The target is a helix-turn-helix transcriptional regulator from Actinomycetes, or possibly one domain of it.

Target sequence: MDESSPTKRGAHFTTPSLGELFREARRSAGLSAQSVAEASGLSIDTVRSIESGRTVSPAFTTVARLASVLEMSLDRMSEAAQVDERDS

Starting nanobody (both chains are numbered sequentially): QVQLVESGGGLVQPGGSLRLSCAASGSIDFIYTMGWYRQAPGEQRESVASMNPVGSPKYADSVKGRFTISRDNAKNTVALQMNSLKPEDTAVYYCHADIETDDGDGDYWGQGTQVTVSS

Backbone model:
Amino acid sequence: MDESSPTKRGAHFTTPSLGELFREARRSAGLSAQSVAEASGLSIDTVRSIESGRTVSPAFTTVARLASVLEMSLDRMSEAAQVDERDS
Amino acid sequence: QVQLVESGGGLVQPGGSLRLSCAASGSIDFIYTMGWYRQAPGEQRESVASMNPVGSPKYADSVKGRFTISRDNAKNTVALQMNSLKPEDTAVYYCHADIETDDGDGDYWGQGTQVTVSS
Repeated sequence: MDESSPTKRGAHFTTPSLGELFREARRSAGLSAQSVAEASGLSIDTVRSIESGRTVSPAFTTVARLASVLEMSLDRMSEAAQVDERDS
Repeated sequence: QVQLVESGGGLVQPGGSLRLSCAASGSIDFIYTMGWYRQAPGEQRESVASMNPVGSPKYADSVKGRFTISRDNAKNTVALQMNSLKPEDTAVYYCHADIETDDGDGDYWGQGTQVTVSS
């Protein structure tokens, strides 16, 4: 019995960046970048820039719009930030 | 359609070096993370290294200081320079890319390339 599953990064010990967290949330929800941009009132380039890491420090209101559309957990985002701070 | 084409695997002595390369081609709207995974017989598949589009790398603890990931966004390529290779690095290495296309987003994988470190 050999189950060839796609990569599961959520249980791996690598802490995702904020952009990676948004990207993974959007993919898990099955939403296109275009539909998320429309629902959040952002341009598709803004969504891609945040998810790719091109926008290093997005405005809080931008993050809040994306998190709301993607129904992201504030605990998950706060936990990632705390882990990064402790490791430095 | 999107394809990942790998090269660079092979047999090497302990302490040796090897460079893996992977190029993505096809109808690509955007490439997010590119990277490398590996799987040894009887082991779980694991992430080895990844790099986001702006060049920020991540490494598994077991390869830090020995492996270096690099990415060329103009060519849609990712490479893994593997130095100070150990028998424990023996595995099939898979290129991975998170790619956006007109039909939606997807994970794409290379065919896998064998790396064998043997004395």

Every structure and binding outcome described here is computed rather than measured.

## Variant 1: Asp98Ser

The swap Asp98Ser, in CDR3, gives a predicted loss against the starting design, which remains the running best. Asp98 forms salt bridges with the target's helical Arg23 and Arg27 and also rests against Arg27. With serine, no reliable binding pose emerges, probably because a neutral hydroxyl cannot replace a carboxylate shared by two positive side chains.

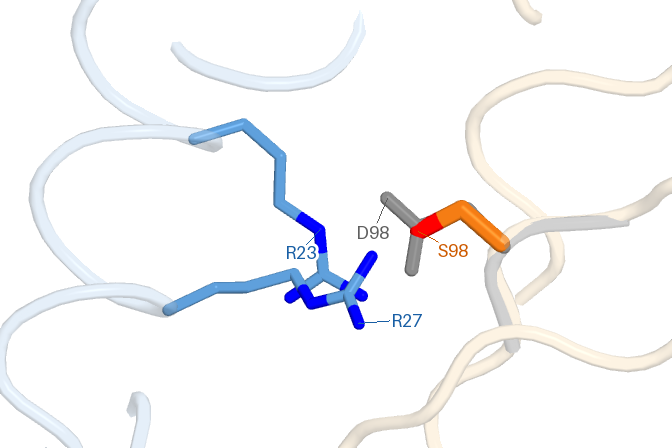
Asp98Ser overlaid on the earlier pose near target Arg23 and Arg27, with the old side chain gray, the new one orange and target residues blue. Each close-up shows one of several predicted models, with close polar atoms joined by dashes; the discussion ignores those that don't recur across predictions.

## Variant 2: Ser56Leu

Ser56Leu, in CDR2, leaves predicted binding essentially unchanged and is not kept. Serine has no consistent target partner, whereas leucine reaches the target's Glu85 and Arg86. These charged loop residues may offer a hydrophobic side chain little to gain.

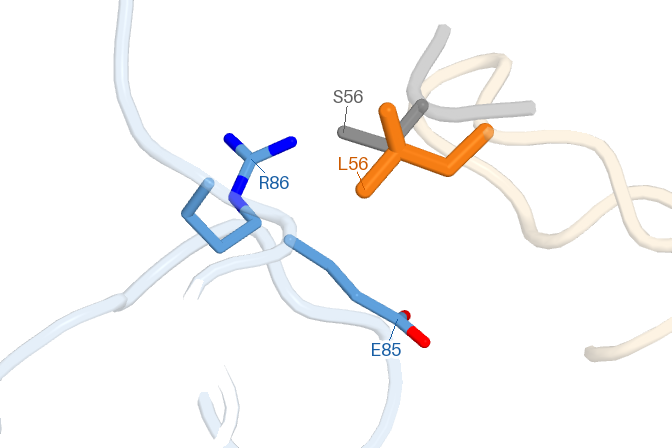
Ser56Leu with target Glu85 and Arg86.

## Variant 3: Asp29Glu

With Asp29Glu, in CDR1, the modelled interaction stays about the same, as does the running best. Both acids only graze the target's Arg48, so the extra methylene brings no salt bridge.

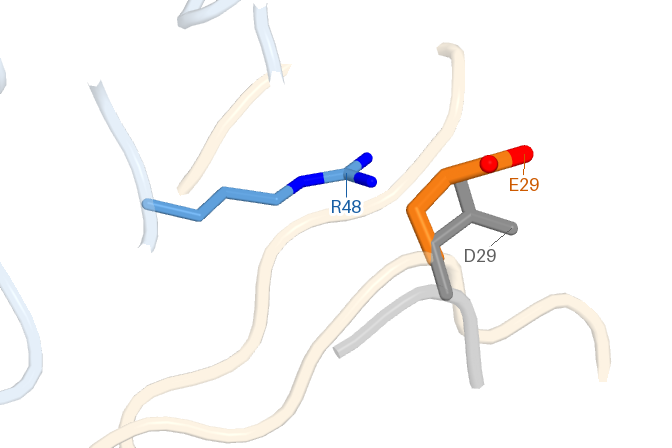
Asp29Glu with target Arg48.

## Variant 4: Asp98Arg

Asp98Arg weakens the modelled interaction and is discarded. The swap puts a positive charge where aspartate pairs with the target's Arg23 and Arg27. The complex cannot be placed with confidence, consistent with attraction giving way to repulsion.

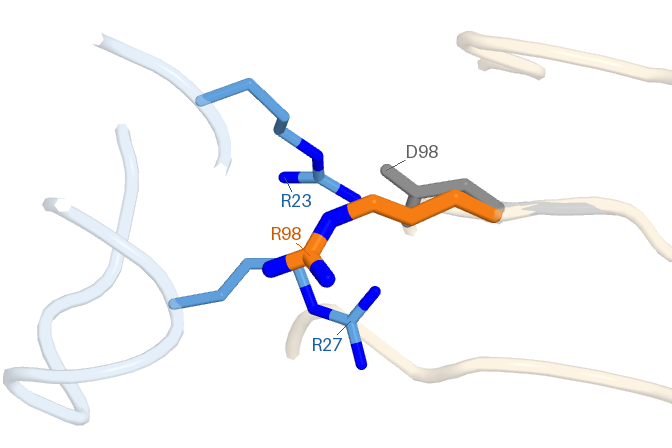
Asp98Arg overlaid on the earlier pose near target Arg23 and Arg27.

## Variant 5: Asp98Thr

Asp98Thr brings a predicted loss and is not retained. Threonine is close to aspartate in size but cannot form its salt bridges to the target's Arg23 and Arg27, and the pose becomes uncertain. A small polar side chain is apparently not enough.

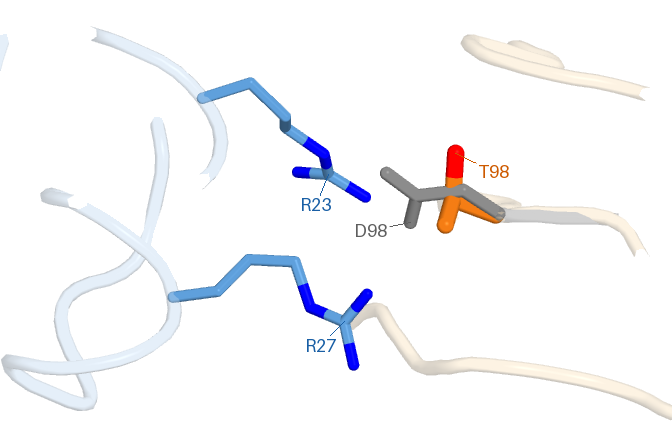
Asp98Thr overlaid on the earlier pose near target Arg23 and Arg27.

## Variant 6: Pro57Lys, Asp98Lys and Asp102Glu

Together, Pro57Lys in CDR2 and Asp98Lys and Asp102Glu in CDR3 make the modelled interaction weaker, and all are dropped. No dependable pose is found. Neither Pro57 nor Asp102 has a regular target contact to lose, so charge reversal at binder position 98 is the likeliest cause, although the swaps are not separated.

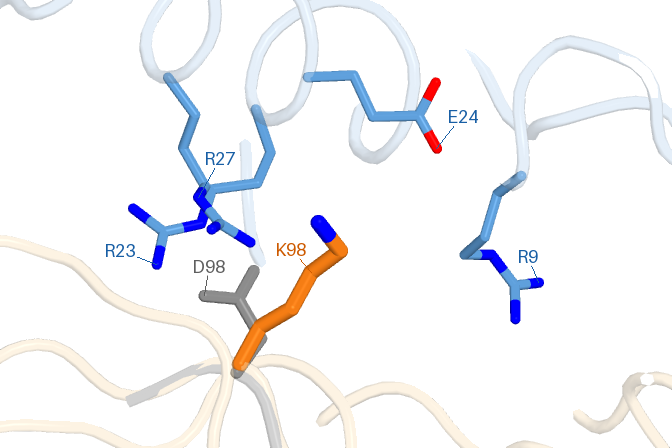
Asp98Lys overlaid on the earlier pose near target Arg9, Arg23, Glu24 and Arg27.

## Variant 7: Asp29Gly, Ile99Asp and Asp105Glu

Combining Asp29Gly in CDR1 with Ile99Asp and Asp105Glu in CDR3 yields a predicted loss, so the running best stands. In the starting design, Asp29 brushes the target's Arg48, Ile99 brushes its Arg23, and Asp105 forms salt bridges with its Arg23 and Arg26. The variant has no well-defined pose, and this comparison cannot tell which swap is responsible.

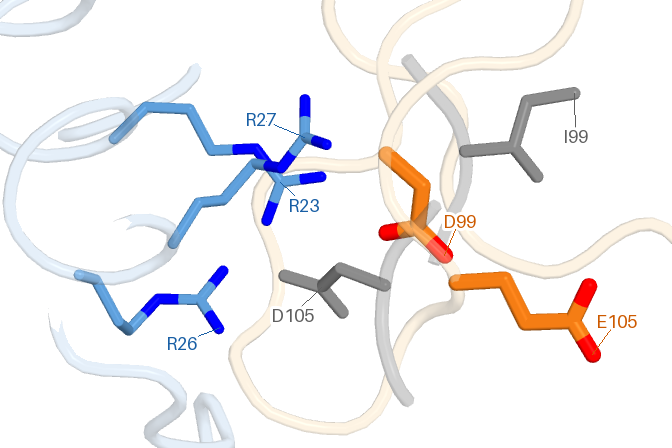
Asp105Glu and Ile99Asp overlaid on the earlier pose near target Arg23, Arg26 and Arg27.

## Variant 8: Ile99Asp

On its own, Ile99Asp weakens the modelled interaction and is set aside. Isoleucine and its marginal contact with the target's Arg23 give way to an acid and an unresolved pose. So faint a contact does not explain the result; Ile99 may instead support the shape of CDR3. This swap could be enough to account for variant 7.

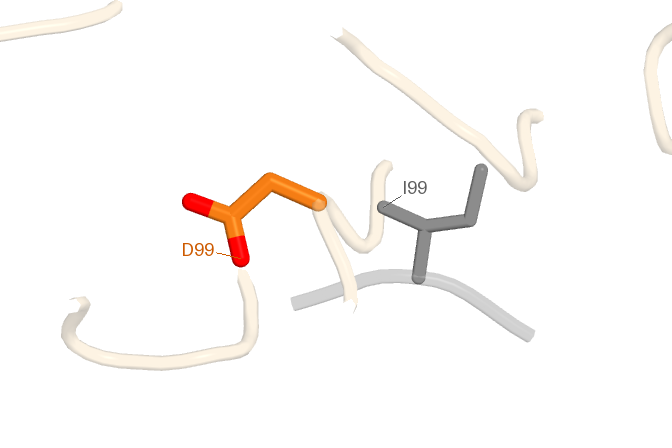
Ile99Asp, with no target residue close enough to be drawn.

## Variant 9: Val54Met and Gly106His

A predicted loss follows from pairing Val54Met in CDR2 with Gly106His in CDR3, and neither is kept. The binder's Val54 lies against the target's Gly53 and Arg54, while Gly106 just reaches the target's Arg27. Both replacements are larger, so crowding at either site could explain why no convincing pose remains.

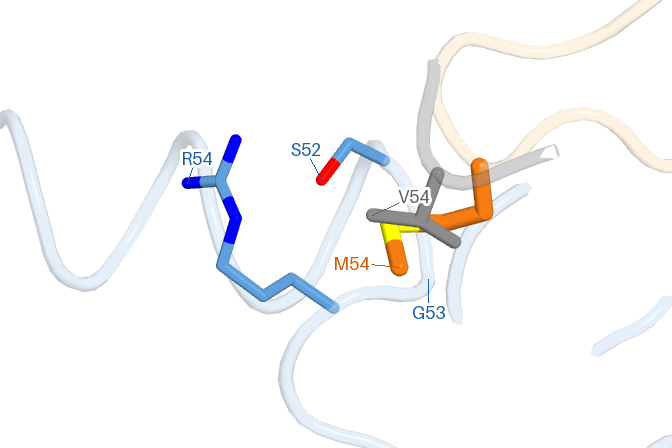
Val54Met with target Ser52, Gly53 and Arg54.

## Variant 10: Val54Gly, Ser56Leu and Pro57Thr

The CDR2 swaps Val54Gly, Ser56Leu and Pro57Thr give a predicted gain, and this variant becomes the running best. Where valine lay against the target's Gly53 and Arg54, glycine makes a backbone-to-backbone hydrogen bond with the target's Ser52. Leu56 skims the target's Ser17, Glu20, Asp84 and Glu85, and Thr57, like the proline, has no stable partner. Leucine alone made little difference in variant 2, so the added backbone freedom at binder positions 54 and 57 may matter more, though neither swap is isolated.

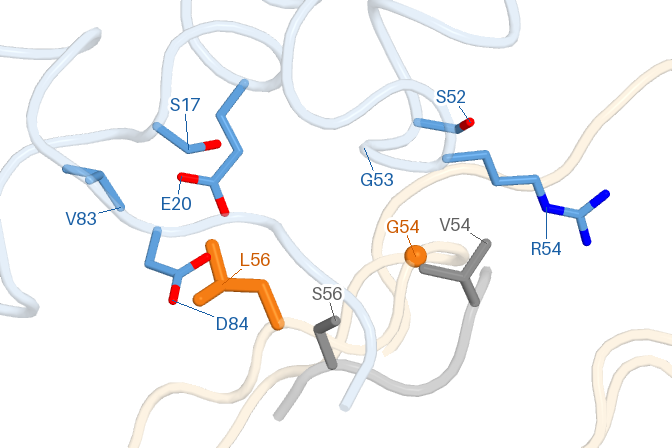
Val54Gly and Ser56Leu with target residues including Ser17, Glu20, Ser52, Gly53, Arg54 and Asp84.

## Variant 11: Asp98Thr with the altered CDR2

Applied to the new running best, Asp98Thr causes a large predicted loss and is discarded. Without the salt bridges to the target's Arg23 and Arg27, the pose is again unreliable. The altered CDR2 does not appear to compensate for the missing charge.

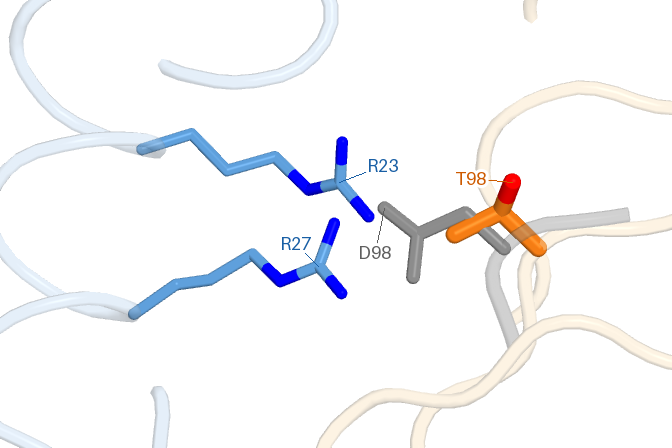
Asp98Thr with target Arg23 and Arg27.

## Variant 12: Lys58Arg

The modelled interaction gets stronger with Lys58Arg, in CDR2, which joins the running best. Lysine forms a salt bridge with the target's Glu20 and leans on its Phe13. Arginine keeps the bridge, packs against the target's Thr14 instead and hydrogen-bonds to the backbone of its Thr15. The guanidinium group's several donors probably let it serve both partners.

Elsewhere, the binder's Asn52 gains a hydrogen bond to the backbone of target Ser52 and Asp105 settles against target Arg27, while the binder's Ser47 leaves target Phe13.

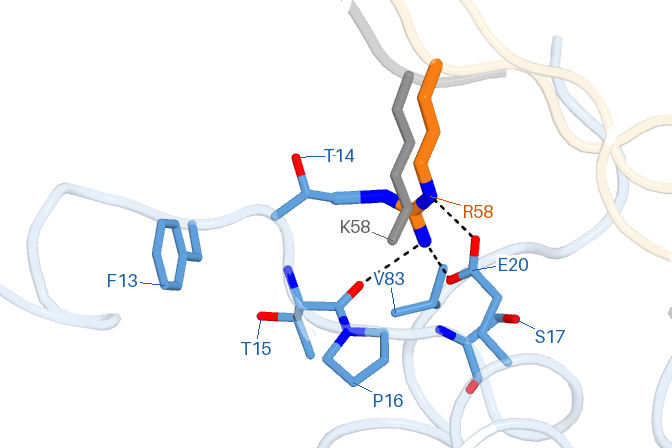
Lys58Arg with target residues including Phe13, Thr14, Thr15 and Glu20.

## Variant 13: Gly54Glu and Ile99Asp

Gly54Glu with Ile99Asp makes the modelled interaction much weaker, and both are dropped. No trustworthy pose survives. Glutamate might disturb the backbone bond between the binder's Gly54 and the target's Ser52, but Ile99Asp is already unfavorable alone, so the effect of Gly54Glu is unknown.

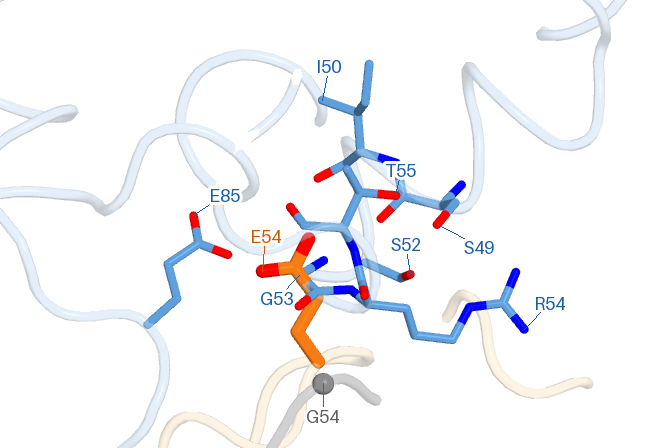
Gly54Glu overlaid on the earlier pose near target residues including Ser52, Gly53, Arg54 and Glu85.

## Variant 14: Asp98Gln

Asp98Gln produces a large predicted loss, leaving the running best unchanged. Glutamine hydrogen-bonds to the target's Arg23 and packs against it, but the salt bridges to Arg23 and Arg27 are gone. The pose shifts, and the binder's Glu100 loses its bridge to target Arg26. New contacts from the binder's Asn52 and Asp105 do not make up the difference. Like the other swaps at position 98, this suggests a need for negative charge.

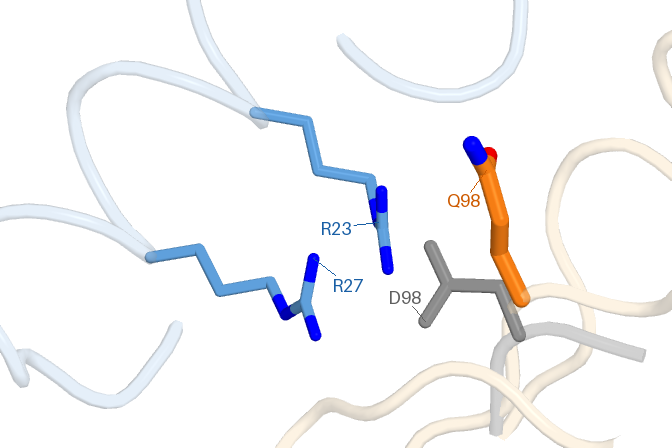
Asp98Gln with target Arg23 and Arg27.

## Variant 15: Tyr32Lys, Asn52Ser and Leu56Lys

With Tyr32Lys in CDR1 and Asn52Ser and Leu56Lys in CDR2, the modelled interaction weakens sharply and none is retained. The variant lacks a credible pose. In the running best, Tyr32 packs against the target's Arg23, Glu51 and Ser52 and hydrogen-bonds to its Arg26 and Glu51. Asn52 bonds to the backbone of target Ser52, and Leu56 touches target Glu85. Trading the ring for a positive charge beside arginines is a plausible cause, but the other swaps may contribute.

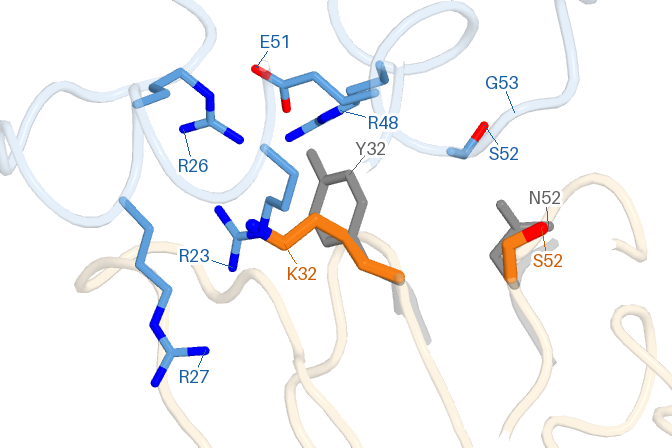
Tyr32Lys and Asn52Ser overlaid on the earlier pose near target residues including Arg23, Arg26, Glu51 and Ser52.

## Variant 16: Asn52Thr and Pro53Tyr

Asn52Thr and Pro53Tyr, in CDR2, bring a predicted gain and are carried forward. Threonine gives up asparagine's bond to the backbone of target Ser52 and packs against target Glu20. Tyrosine keeps proline's contact with target Ser52 and extends to target Arg54, a suitable partner for an aromatic ring.

The binder's Gly55 and Thr57 also gain backbone hydrogen bonds to the target's Asp87. These additions seem to outweigh the loss of Tyr32's bond to target Glu51 and of Asp105's packing against target Arg23 and Arg27. The credit cannot be divided between the two swaps.

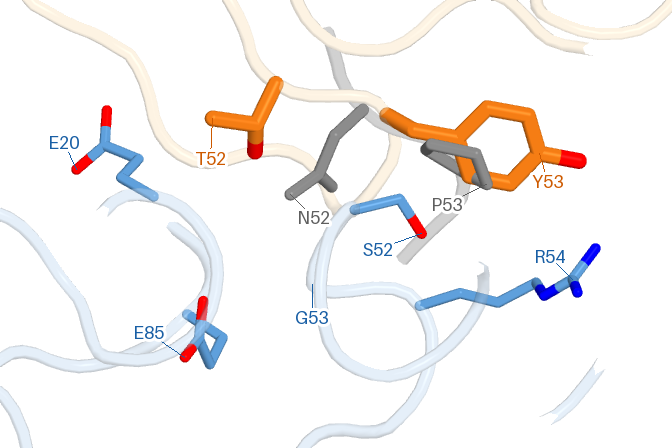
Pro53Tyr and Asn52Thr with target Glu20, Ser52, Gly53, Arg54 and Glu85.

## Variant 17: Tyr32Asn

Tyr32Asn leads to a large predicted loss and is not kept. Asparagine still touches the target's Arg23 and Ser52 but lacks tyrosine's packing against Glu51 and hydrogen bond to Arg26. The pose moves: the binder's Phe30 and Tyr53 leave target Ser52 as the binder's Thr52 takes up contact with it. Tyrosine's bulk and reach probably help seat both CDR1 and CDR2.

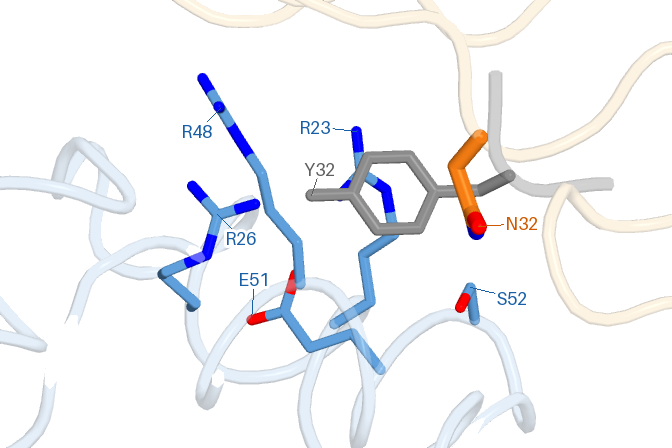
Tyr32Asn with target Arg23, Arg26, Arg48, Glu51 and Ser52.

## Variant 18: Tyr53Trp, Glu100Asp and Gly106Trp

The modelled interaction becomes far weaker with Tyr53Trp, Glu100Asp and Gly106Trp, so the running best stands. Trp53 keeps contact with the target's Arg54 but loses its Ser52. Asp100 preserves glutamate's salt bridges to target Arg26 and Arg48, and Trp106 packs against those at 26 and 27, where glycine only grazed Arg23 and Arg27. Although Tyr32 regains its bond to target Glu51, CDR2 loses Thr52's contact with target Glu20 and both backbone bonds to target Asp87. Either bulky ring might disturb the fit.

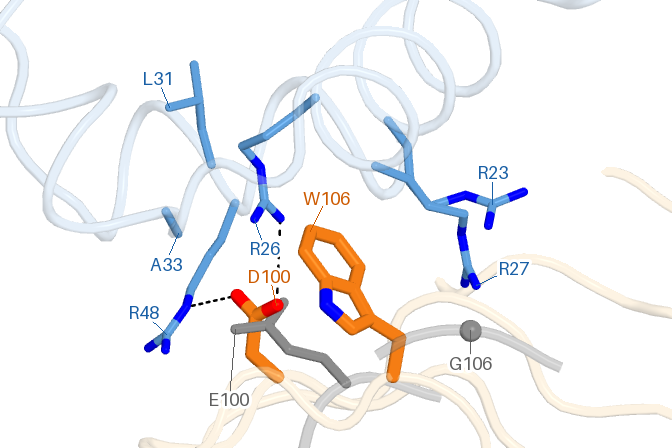
Glu100Asp and Gly106Trp with target residues including Arg23, Arg26, Arg27 and Arg48.

## Variant 19: Gly106Leu

Gly106Leu gives a predicted loss and is dropped. Leucine merely brushes the target's Arg27, and although Asp105 regains packing against target Arg23, the same CDR2 contacts with target Glu20 and Asp87 disappear as in variant 18. Glycine may permit a CDR3 shape that lets both loops engage at once.

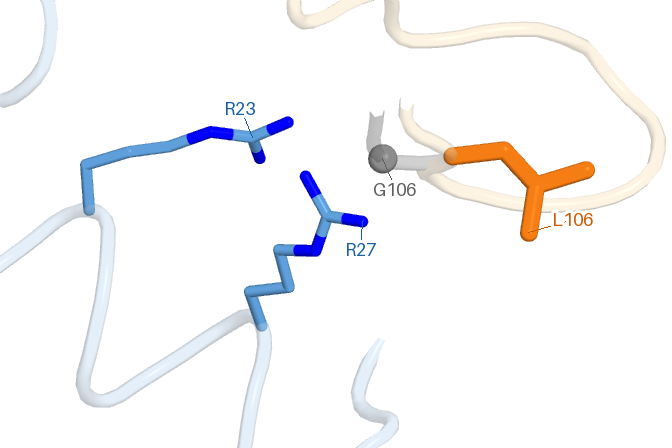
Gly106Leu with target Arg23 and Arg27.

## The resulting design

The best design overall is variant 16, with a confidently modelled interface and a large predicted gain over the start. All its swaps lie in CDR2: Asn52Thr, Pro53Tyr, Val54Gly, Ser56Leu, Pro57Thr and Lys58Arg.

Final sequence: QVQLVESGGGLVQPGGSLRLSCAASGSIDFIYTMGWYRQAPGEQRESVASMTYGGLTRYADSVKGRFTISRDNAKNTVALQMNSLKPEDTAVYYCHADIETDDGDGDYWGQGTQVTVSS

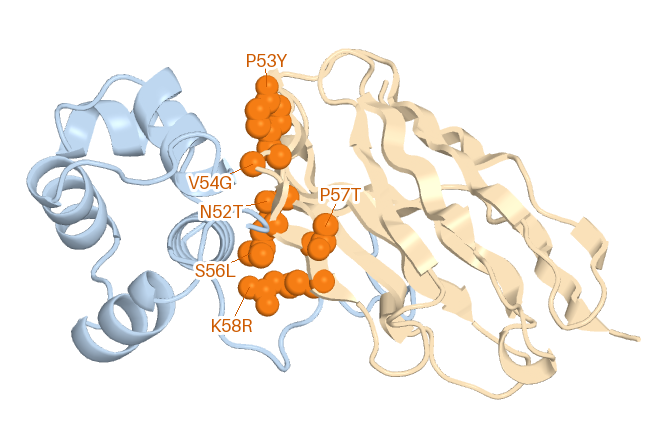
The final complex, with the target pale blue, the binder pale orange and side chains that differ from the start as orange spheres.

The predictions favor an acidic CDR3 facing the target's Arg23, Arg26, Arg27 and Arg48. Asp98 is the best-supported requirement, accompanied by salt bridges from Glu100, Asp105 and Asp107. In CDR1 they favor tyrosine at position 32, with Phe30 packing against target Arg48 and Ser52. The framework's Tyr37 and Trp109 meet target residues 7 to 9, though neither is varied.

In CDR2, arginine is preferred at 58, linking target Glu20 and the backbone of target Thr15. The favored loop combines Thr52 against target Glu20, Tyr53 against target Ser52 and Arg54, and backbone bonds from Gly54 to target Ser52 and from Gly55 and Thr57 to target Asp87.

The predictions argue against neutral or positive side chains at binder position 98, shrinking Tyr32, adding an acid at 99 and placing bulk at 106.